# Mutating a minibinder against a UspA domain

A phenylalanine sits at the very start of the target chain, on one side of a site that also takes in two helices and the edge of a β-sheet. The target is a UspA domain-containing protein from unclassified Nitrospirota, possibly just one domain of it. Every structure here is computed, and every outcome comes from prediction rather than measurement.

Target: MFRTILVPTDFSSCSRKAYDKAAELAVRFDGKIILMTVVDQRILDSAGRLGLGTKRTVEAAALKETKRLFTRFVKALRDRGRIREEAIVFGAPDAEIAKKAREIRADLIVMGSHGKTGPIDYVLFGSTAEKIVRMTPCPVLTVPL

Starting binder, 63 residues: MSERRRRILAALRELAEALIEITEADGKRLDLTGVRRLFGDIIVVQAYRSTDGEVVYISANLN

The predicted pose of the binder on its target:
Amino acid sequence: MFRTILVPTDFSSCSRKAYDKAAELAVRFDGKIILMTVVDQRILDSAGRLGLGTKRTVEAAALKETKRLFTRFVKALRDRGRIREEAIVFGAPDAEIAKKAREIRADLIVMGSHGKTGPIDYVLFGSTAEKIVRMTPCPVLTVPL
Amino acid sequence: MSERRRRILAALRELAEALIEITEADGKRLDLTGVRRLFGDIIVVQAYRSTDGEVVYISANLN
């Protein structure tokens, strides 16, 4: 159980804490980690509307910066030998994470939460994690700040 | 449906037990401090580490 663990990251300290939990679990279950980031297309579309560049130029710049951040993030991670895939996808975070989880038949999603801490209802309500839980058959471990 | 739900609940239990085991191996204590059924068919378990106040949430869609 928990042989294929999906770990979305936005390269924040919160997502780093989520990765650390995933790594501990991967060691215990002899599992593999699929590490992914989603470049939020809605933000790129907004940048284009504000005249910050063409769609192609904005996306190319975002990909280049994302690759740089991804490389730096991975270099600091524990148990890197358990990472089977590092993926960059464009789209809506919740949709792309749920899609990836189905594609790889993930047993577990481990993700950070940048939302407020507090009662269970408050932490999950409206969050990306809530949306993913609704869309996937596998459990989600949420690690708040 | 019954078998799928049972598998999901078993996965939640095993995940919670693993988190407790890992925490105890590190000389700390993790307690399951809440269980809620939210948004119809979503179950959420809160786990709290009393030694440093760390909280994590385990959730799954039972449907």
């Amino acid at each position: 159980m928990f042989r294929t663990i999906l770990v979305p990251t936005d390269f924040s300290s919160c997502s780093r804490k989520a990765y650390d939990k995933a790594a501990e679990l991967a060691v215990r279950f002899d599992g593999k980690i699929i590490l992914m980031t989603v470049v939020d297309q809605r933000i790129l579309d907004s940048a284009g509307r504000l005249g910050l560049g063409t769609k192609r130029t904005v996306e190319a710049a975002a990909l280049k910066e994302t690759k740089r951040l991804f490389t730096r993030f991975v270099k600091a991670l524990r148990d890197r030998g358990r990472i089977r895939e590092e993926a960059i996808v464009f789209g809506a975070p919740d949709a792309e994470i749920a899609k990836k989880a189905r594609e790889i038949r993930a047993d577990l999603i481990v993700m950070g939460s940048h939302g407020k801490t507090g009662p269970i209802d408050y932490v999950l309500f409206g969050s990306t994690a809530e949306k993913i839980v609704r869309m996937t058959p596998c459990p989600v471990l949420t690690v708040p700040l | 449906m019954s078998e799928r739900r049972r598998r999901i609940l078993a996965a939640l239990r095993e995940l919670a037990e693993a988190l407790i085991e890992i925490t105890e191996a590190d000389g700390k204590r993790l307690d399951l401090t809440g269980v809620r059924r939210l948004f119809g068919d979503i179950i959420v378990v809160q786990a709290y580490r009393s030694t440093d106040g760390e909280v994590v949430y385990i959730s799954a869609n039972l449907n």

The binder meets the site with a helix and a small sheet. Each step mutates the running best, initially this starting design.

## Step 1: L15Y

Problem. Binder Leu15, in the helix, rests against target Phe2, Leu25 and Leu108. Is L15Y predicted to bind more tightly or more loosely?

Solution. Far more loosely, and the variant has no reliable placement on the target. Tyrosine is probably too large and polar for this hydrophobic pocket. Leu15 stays.

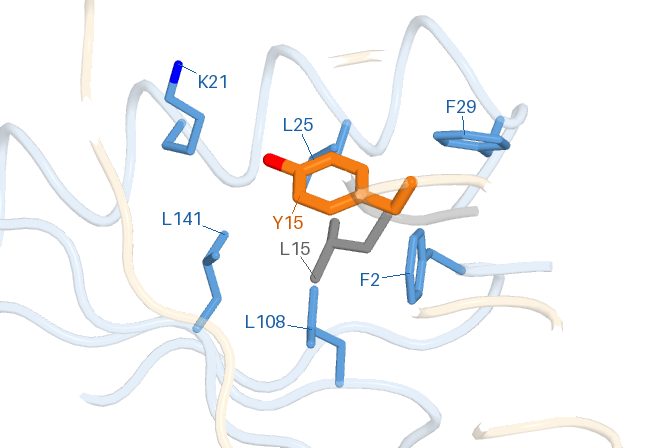
L15Y near target Phe2, Leu25 and Leu108, with the old side chain gray, the new one orange and target residues blue. Here and below, any dashes link polar atoms that lie close in one sampled model; the description keeps to bonds found in a majority of the models.

## Step 2: A18P

Problem. One turn along, binder Ala18 touches target Phe29. Is A18P harmful or helpful?

Solution. Very harmful, the prediction says, and again the pose is uncertain. Proline cannot donate a backbone hydrogen bond, so it likely distorts the helix. Ala18 stays.

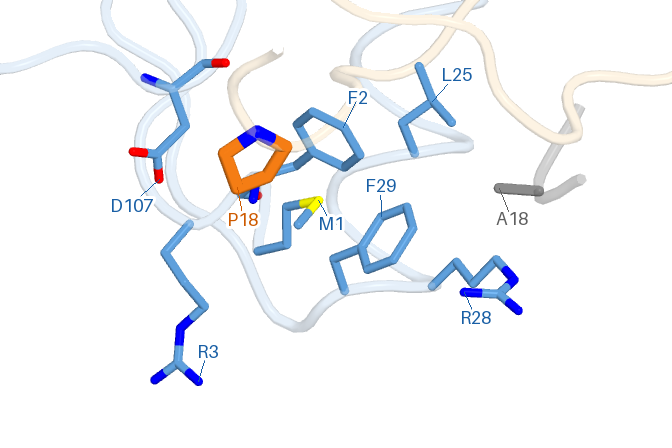
A18P, laid onto the earlier design's pose, near target Phe2, Leu25 and Phe29.

## Step 3: F39Q

Problem. Binder Phe39, in a loop, lies against target Glu130 and Arg134. If the binder carries F39Q, does predicted binding get stronger?

Solution. Yes. Gln39 hydrogen-bonds to Arg134 through its backbone. Removing a bulky ring from these charged neighbors may let the loop settle. F39Q enters the running best.

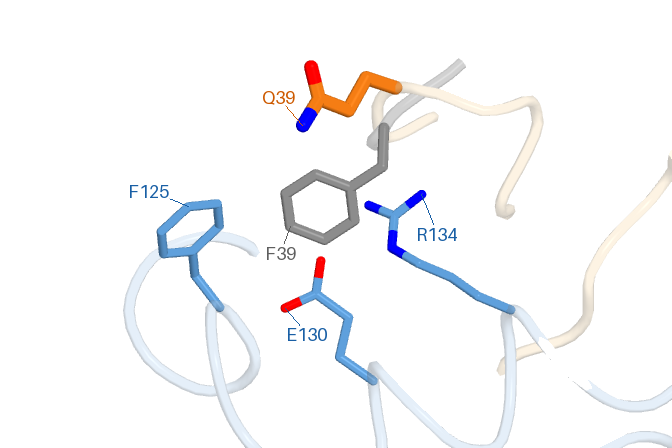
F39Q near target Glu130 and Arg134.

## Step 4: Y57S

Problem. Binder Tyr57, in the third strand, pairs its backbone with target Thr142 while its ring meets Ile120, Val123, Leu124 and Pro144. Should we prioritize Y57S?

Solution. No, predicted binding falls. Ser57 retains the backbone bond but loses the ring's contacts, and the salt bridge from binder Glu54 to target Lys21 also goes. A small polar group probably covers this hydrophobic patch poorly. Tyr57 stays.

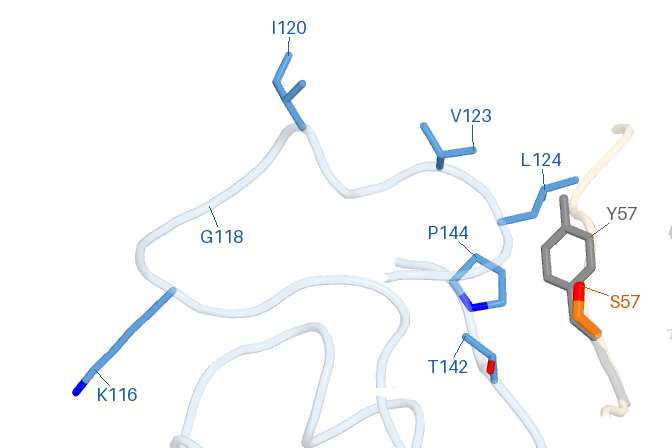
Y57S near target Ile120, Val123, Leu124, Thr142 and Pro144.

## Step 5: E54V, V56L and Y57A

Problem. Along that strand, binder Glu54 pairs with target Lys21, Val56 touches target Leu141 and Val143, and Tyr57 covers its patch. Would a variant with E54V, V56L and Y57A beat the running best?

Solution. Probably not; they are predicted to be about even. Val54 reaches target Pro144, Leu56 holds Val143, and Ala57 keeps only the backbone bond. The ring is thus dispensable here, perhaps because the other mutations compensate or alanine suits the patch better than serine. None is kept.

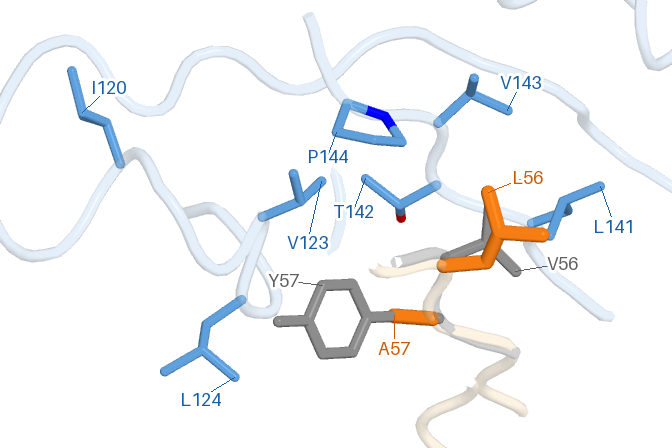
Y57A and V56L near target Leu124, Leu141, Thr142 and Val143.

## Step 6: I8M

Problem. Binder Ile8, early in the helix, just grazes target Pro137. Is I8M a tighter or a looser binder in the model?

Solution. Tighter. Met8 settles against target Pro137 and Cys138, while nearby helix contacts shift. Its longer, flexible chain probably reaches surface that branched isoleucine cannot. I8M is carried forward.

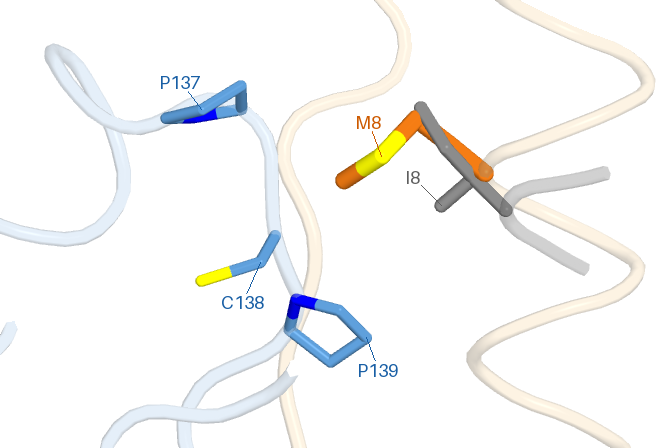
I8M beside target Pro137, Cys138 and Pro139.

## Step 7: A18Y

Problem. Binder Ala18 now touches target Phe2 as well as Phe29. Does A18Y harm or help?

Solution. It sharply harms predicted binding. Tyr18 meets target Leu25, Arg28 and Phe29, but binder Leu19 loses Leu25 and Leu141, and binder Ile22 loses Leu25. The ring seems to prop the helix away from the target. Ala18 stays.

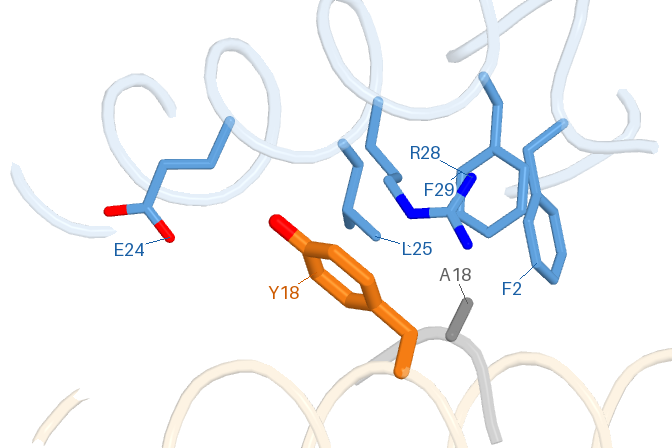
A18Y near target Phe2, Leu25, Arg28 and Phe29.

## Step 8: I58W

Problem. Binder Ile58, in the third strand, only brushes target Val140 and Leu141. Would I58W be expected to strengthen binding?

Solution. No, it is expected to weaken it greatly. Trp58 presses on Leu141, but binder Val56 loses that residue, and binder Ala18 and Val44 lose target Phe2 and Leu124, respectively. The large ring probably crowds its neighbors out of position. Ile58 stays.

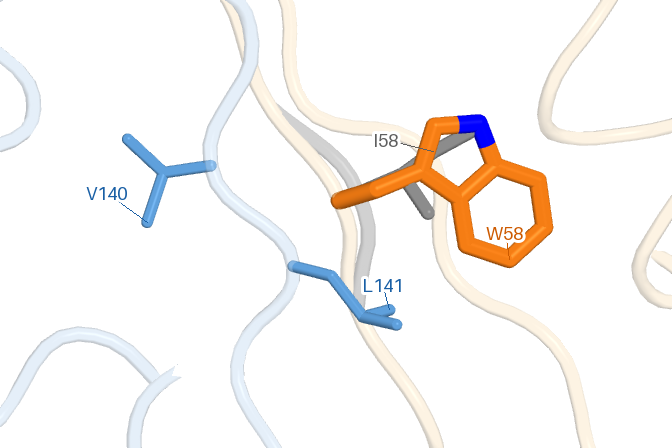
I58W beside target Val140 and Leu141.

## Step 9: E54K, V56Y and S59A

Problem. Binder Glu54 now has little contact with target Lys21, and Val56 touches target Leu141 and Val143. Binder Ser59 meets target Val133 and hydrogen-bonds to the Val140 backbone through both backbone and side chain. Do E54K, V56Y and S59A together deserve priority?

Solution. Yes, predicted binding rises. Lys54 lies along target Pro144 and Leu145, hydrogen-bonding to the latter's backbone. Tyr56 spans Lys21, Leu141, Val143 and Pro144. Ala59 gives up the hydroxyl's bond, keeps the backbone pairing and adds target Phe125. Broader coverage may explain the gain, though no single mutation can claim it. All three are kept.

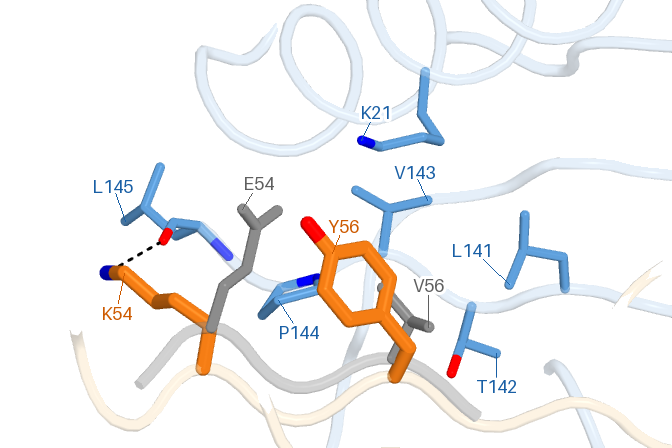
V56Y and E54K near target Lys21, Val143, Pro144 and Leu145.

## Step 10: Q39P

Problem. Binder Gln39 holds target Arg134 through its backbone. If built, would Q39P outperform the running best?

Solution. Probably not; the prediction is roughly a tie. Pro39 makes the same bond, which suggests that the glutamine side chain contributes little. Gln39 stays.

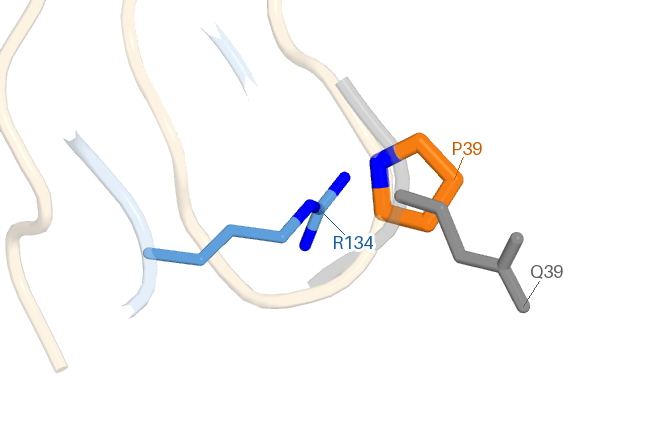
Q39P beside target Arg134.

## Step 11: Q39P, I42V and V55I

Problem. Binder Gln39 bonds to target Arg134, Ile42 in the second strand touches target Val133 and Arg134, and Val55 in the third skims target Pro144. Do Q39P, I42V and V55I tighten or loosen predicted binding?

Solution. Neither; it about matches the running best. Pro39 keeps the bond, Val42 retains only Arg134, and Ile55 lightly touches target Tyr122 and Pro144. These changes seem too small to matter, and none is kept.

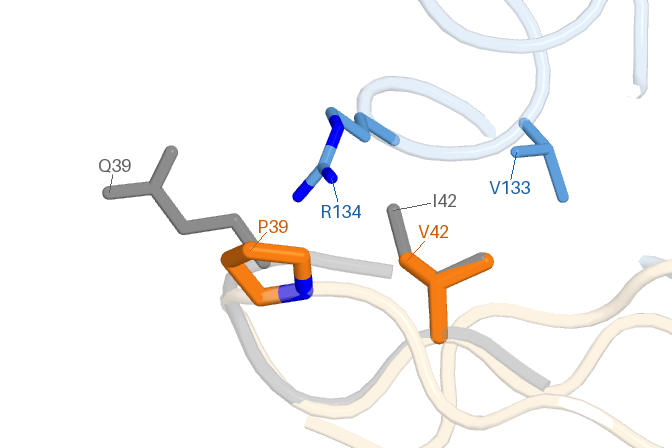
I42V and Q39P near target Val133 and Arg134.

## Step 12: R4H

Problem. Binder Arg4, near the start of the helix, makes glancing contact with target Thr136 and Pro137. Is R4H harmful or helpful?

Solution. Neither, by the prediction. His4 sits against Pro137, but a contact this peripheral probably adds little. Arg4 stays.

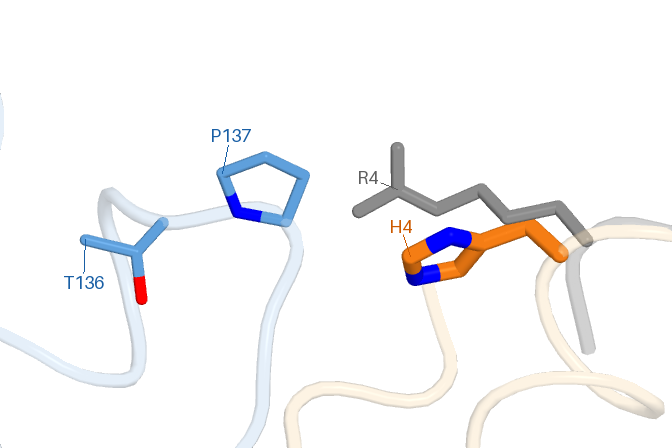
R4H near target Thr136 and Pro137.

## Step 13: I22M, D26E and Q39P

Problem. Late in the helix, binder Ile22 touches target Glu24 and Leu25, while Asp26 has no lasting partner. Binder Gln39 bonds to target Arg134. With I22M, D26E and Q39P, does modelled binding strengthen?

Solution. No, it stays about the same. Met22 adds target Arg28, Glu26 approaches the like-charged Glu24, and Pro39 keeps its bond. Extra packing and repulsion may cancel, or both may be minor. None is kept.

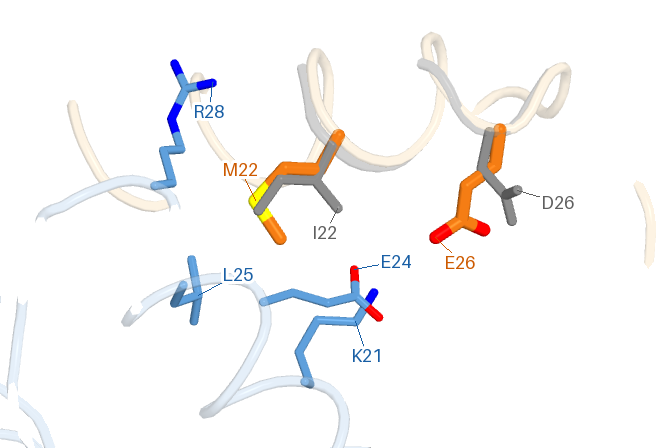
I22M and D26E near target Glu24, Leu25 and Arg28.

## Step 14: Y56S

Problem. Binder Tyr56 stretches across target Lys21, Leu141, Val143 and Pro144. Should Y56S be a priority?

Solution. There is no particular reason; predicted binding is essentially unchanged. Ser56 only grazes target Leu141, Thr142 and Pro144, so the contacts do not explain the tie. It does suggest that step 9's gain does not depend on the ring. Tyr56 stays.

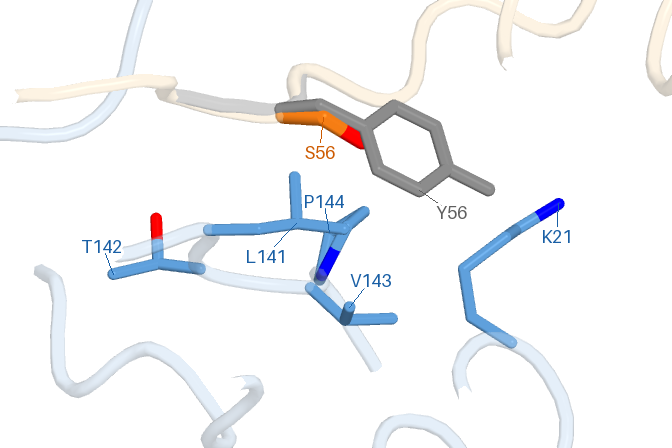
Y56S near target Lys21, Leu141, Val143 and Pro144.

## Step 15: R4M, I22H and R36N

Problem. Binder Arg4 skims target Thr136 and Pro137, Ile22 touches target Glu24 and Leu25, and Arg36, in the first strand, has no regular partner. Would R4M, I22H and R36N together beat the running best?

Solution. Probably not; the variant is predicted to fall far short. Met4 and Asn36 make no lasting contact. His22 leaves Glu24 and Leu25, touches target Arg28 and bonds to Lys21 through its backbone. Elsewhere, binder Asn61 loses its hydrogen bond to target Arg134. Removing hydrophobic cover from Leu25 is a plausible cause, but it is not tested alone. None is kept.

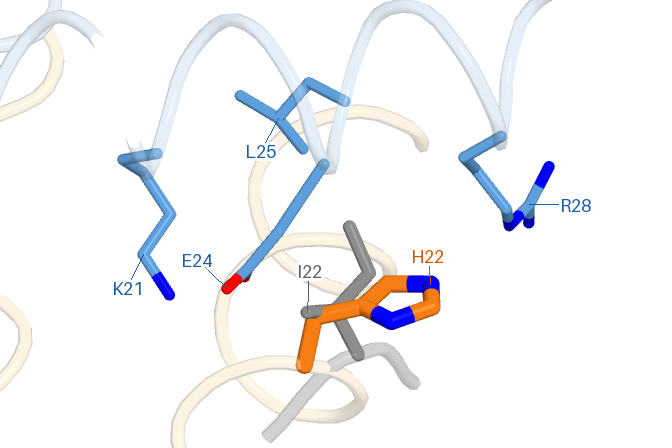
I22H near target Lys21, Glu24, Leu25 and Arg28.

## Step 16: E14I, L15V and E21K

Problem. In the helix, binder Glu14 touches target Phe2, Leu15 meets target Phe2, Leu25 and Leu108, and Glu21 forms a salt bridge with target Arg28. Is a variant with E14I, L15V and E21K predicted to be tighter or looser?

Solution. Neither; it is about level. Ile14 adds target Phe29, Val15 loses Leu25, and Lys21 of the binder lies against Arg28 without the salt bridge. New hydrophobic contact may offset the losses. None is kept.

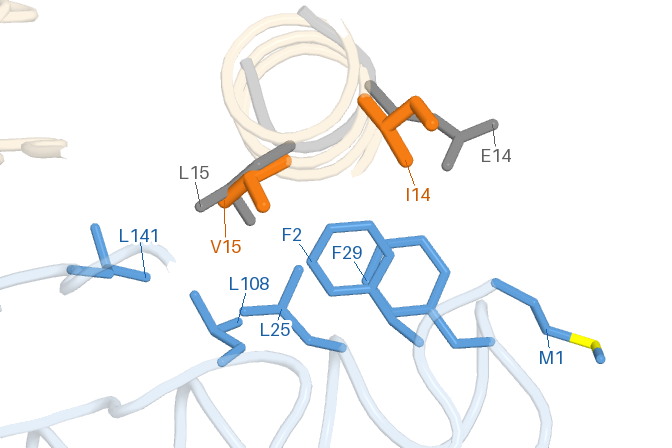
L15V and E14I near target Phe2, Leu25, Phe29 and Leu108.

## What this target wants

The best design is that of step 9, carrying I8M, F39Q, E54K, V56Y and S59A. It is predicted to bind far better than the start, with a confidently modelled interface.

Final binder: MSERRRRMLAALRELAEALIEITEADGKRLDLTGVRRLQGDIIVVQAYRSTDGKVYYIAANLN

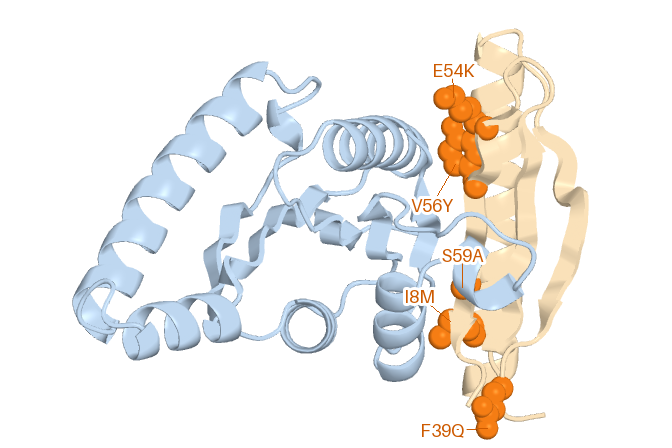
The final complex, with the target pale blue, the binder pale orange and the side chains that differ from the start as orange spheres.

Along the binder's helix, the predictions favor hydrophobic side chains that fit: methionine at 8 against target Pro137 to Pro139, a modest aliphatic residue at 15 against target Phe2 and Leu108, alanine at 18 against Phe29, and probably isoleucine or methionine at 22 over Leu25.

In the third strand, binder positions 57 and 59 pair their backbones with target Thr142 and Val140. The predictions favor tyrosine over serine at 57, and the combination of Lys54, Tyr56 and Ala59, although 56 tolerates serine. At loop position 39, they favor a backbone bond to target Arg134, which glutamine and proline both supply, over phenylalanine's contacts.

They most strongly disfavor proline at 18 in the helix and large rings at 15, 18 or 58, where added bulk appears to cost more than it gains.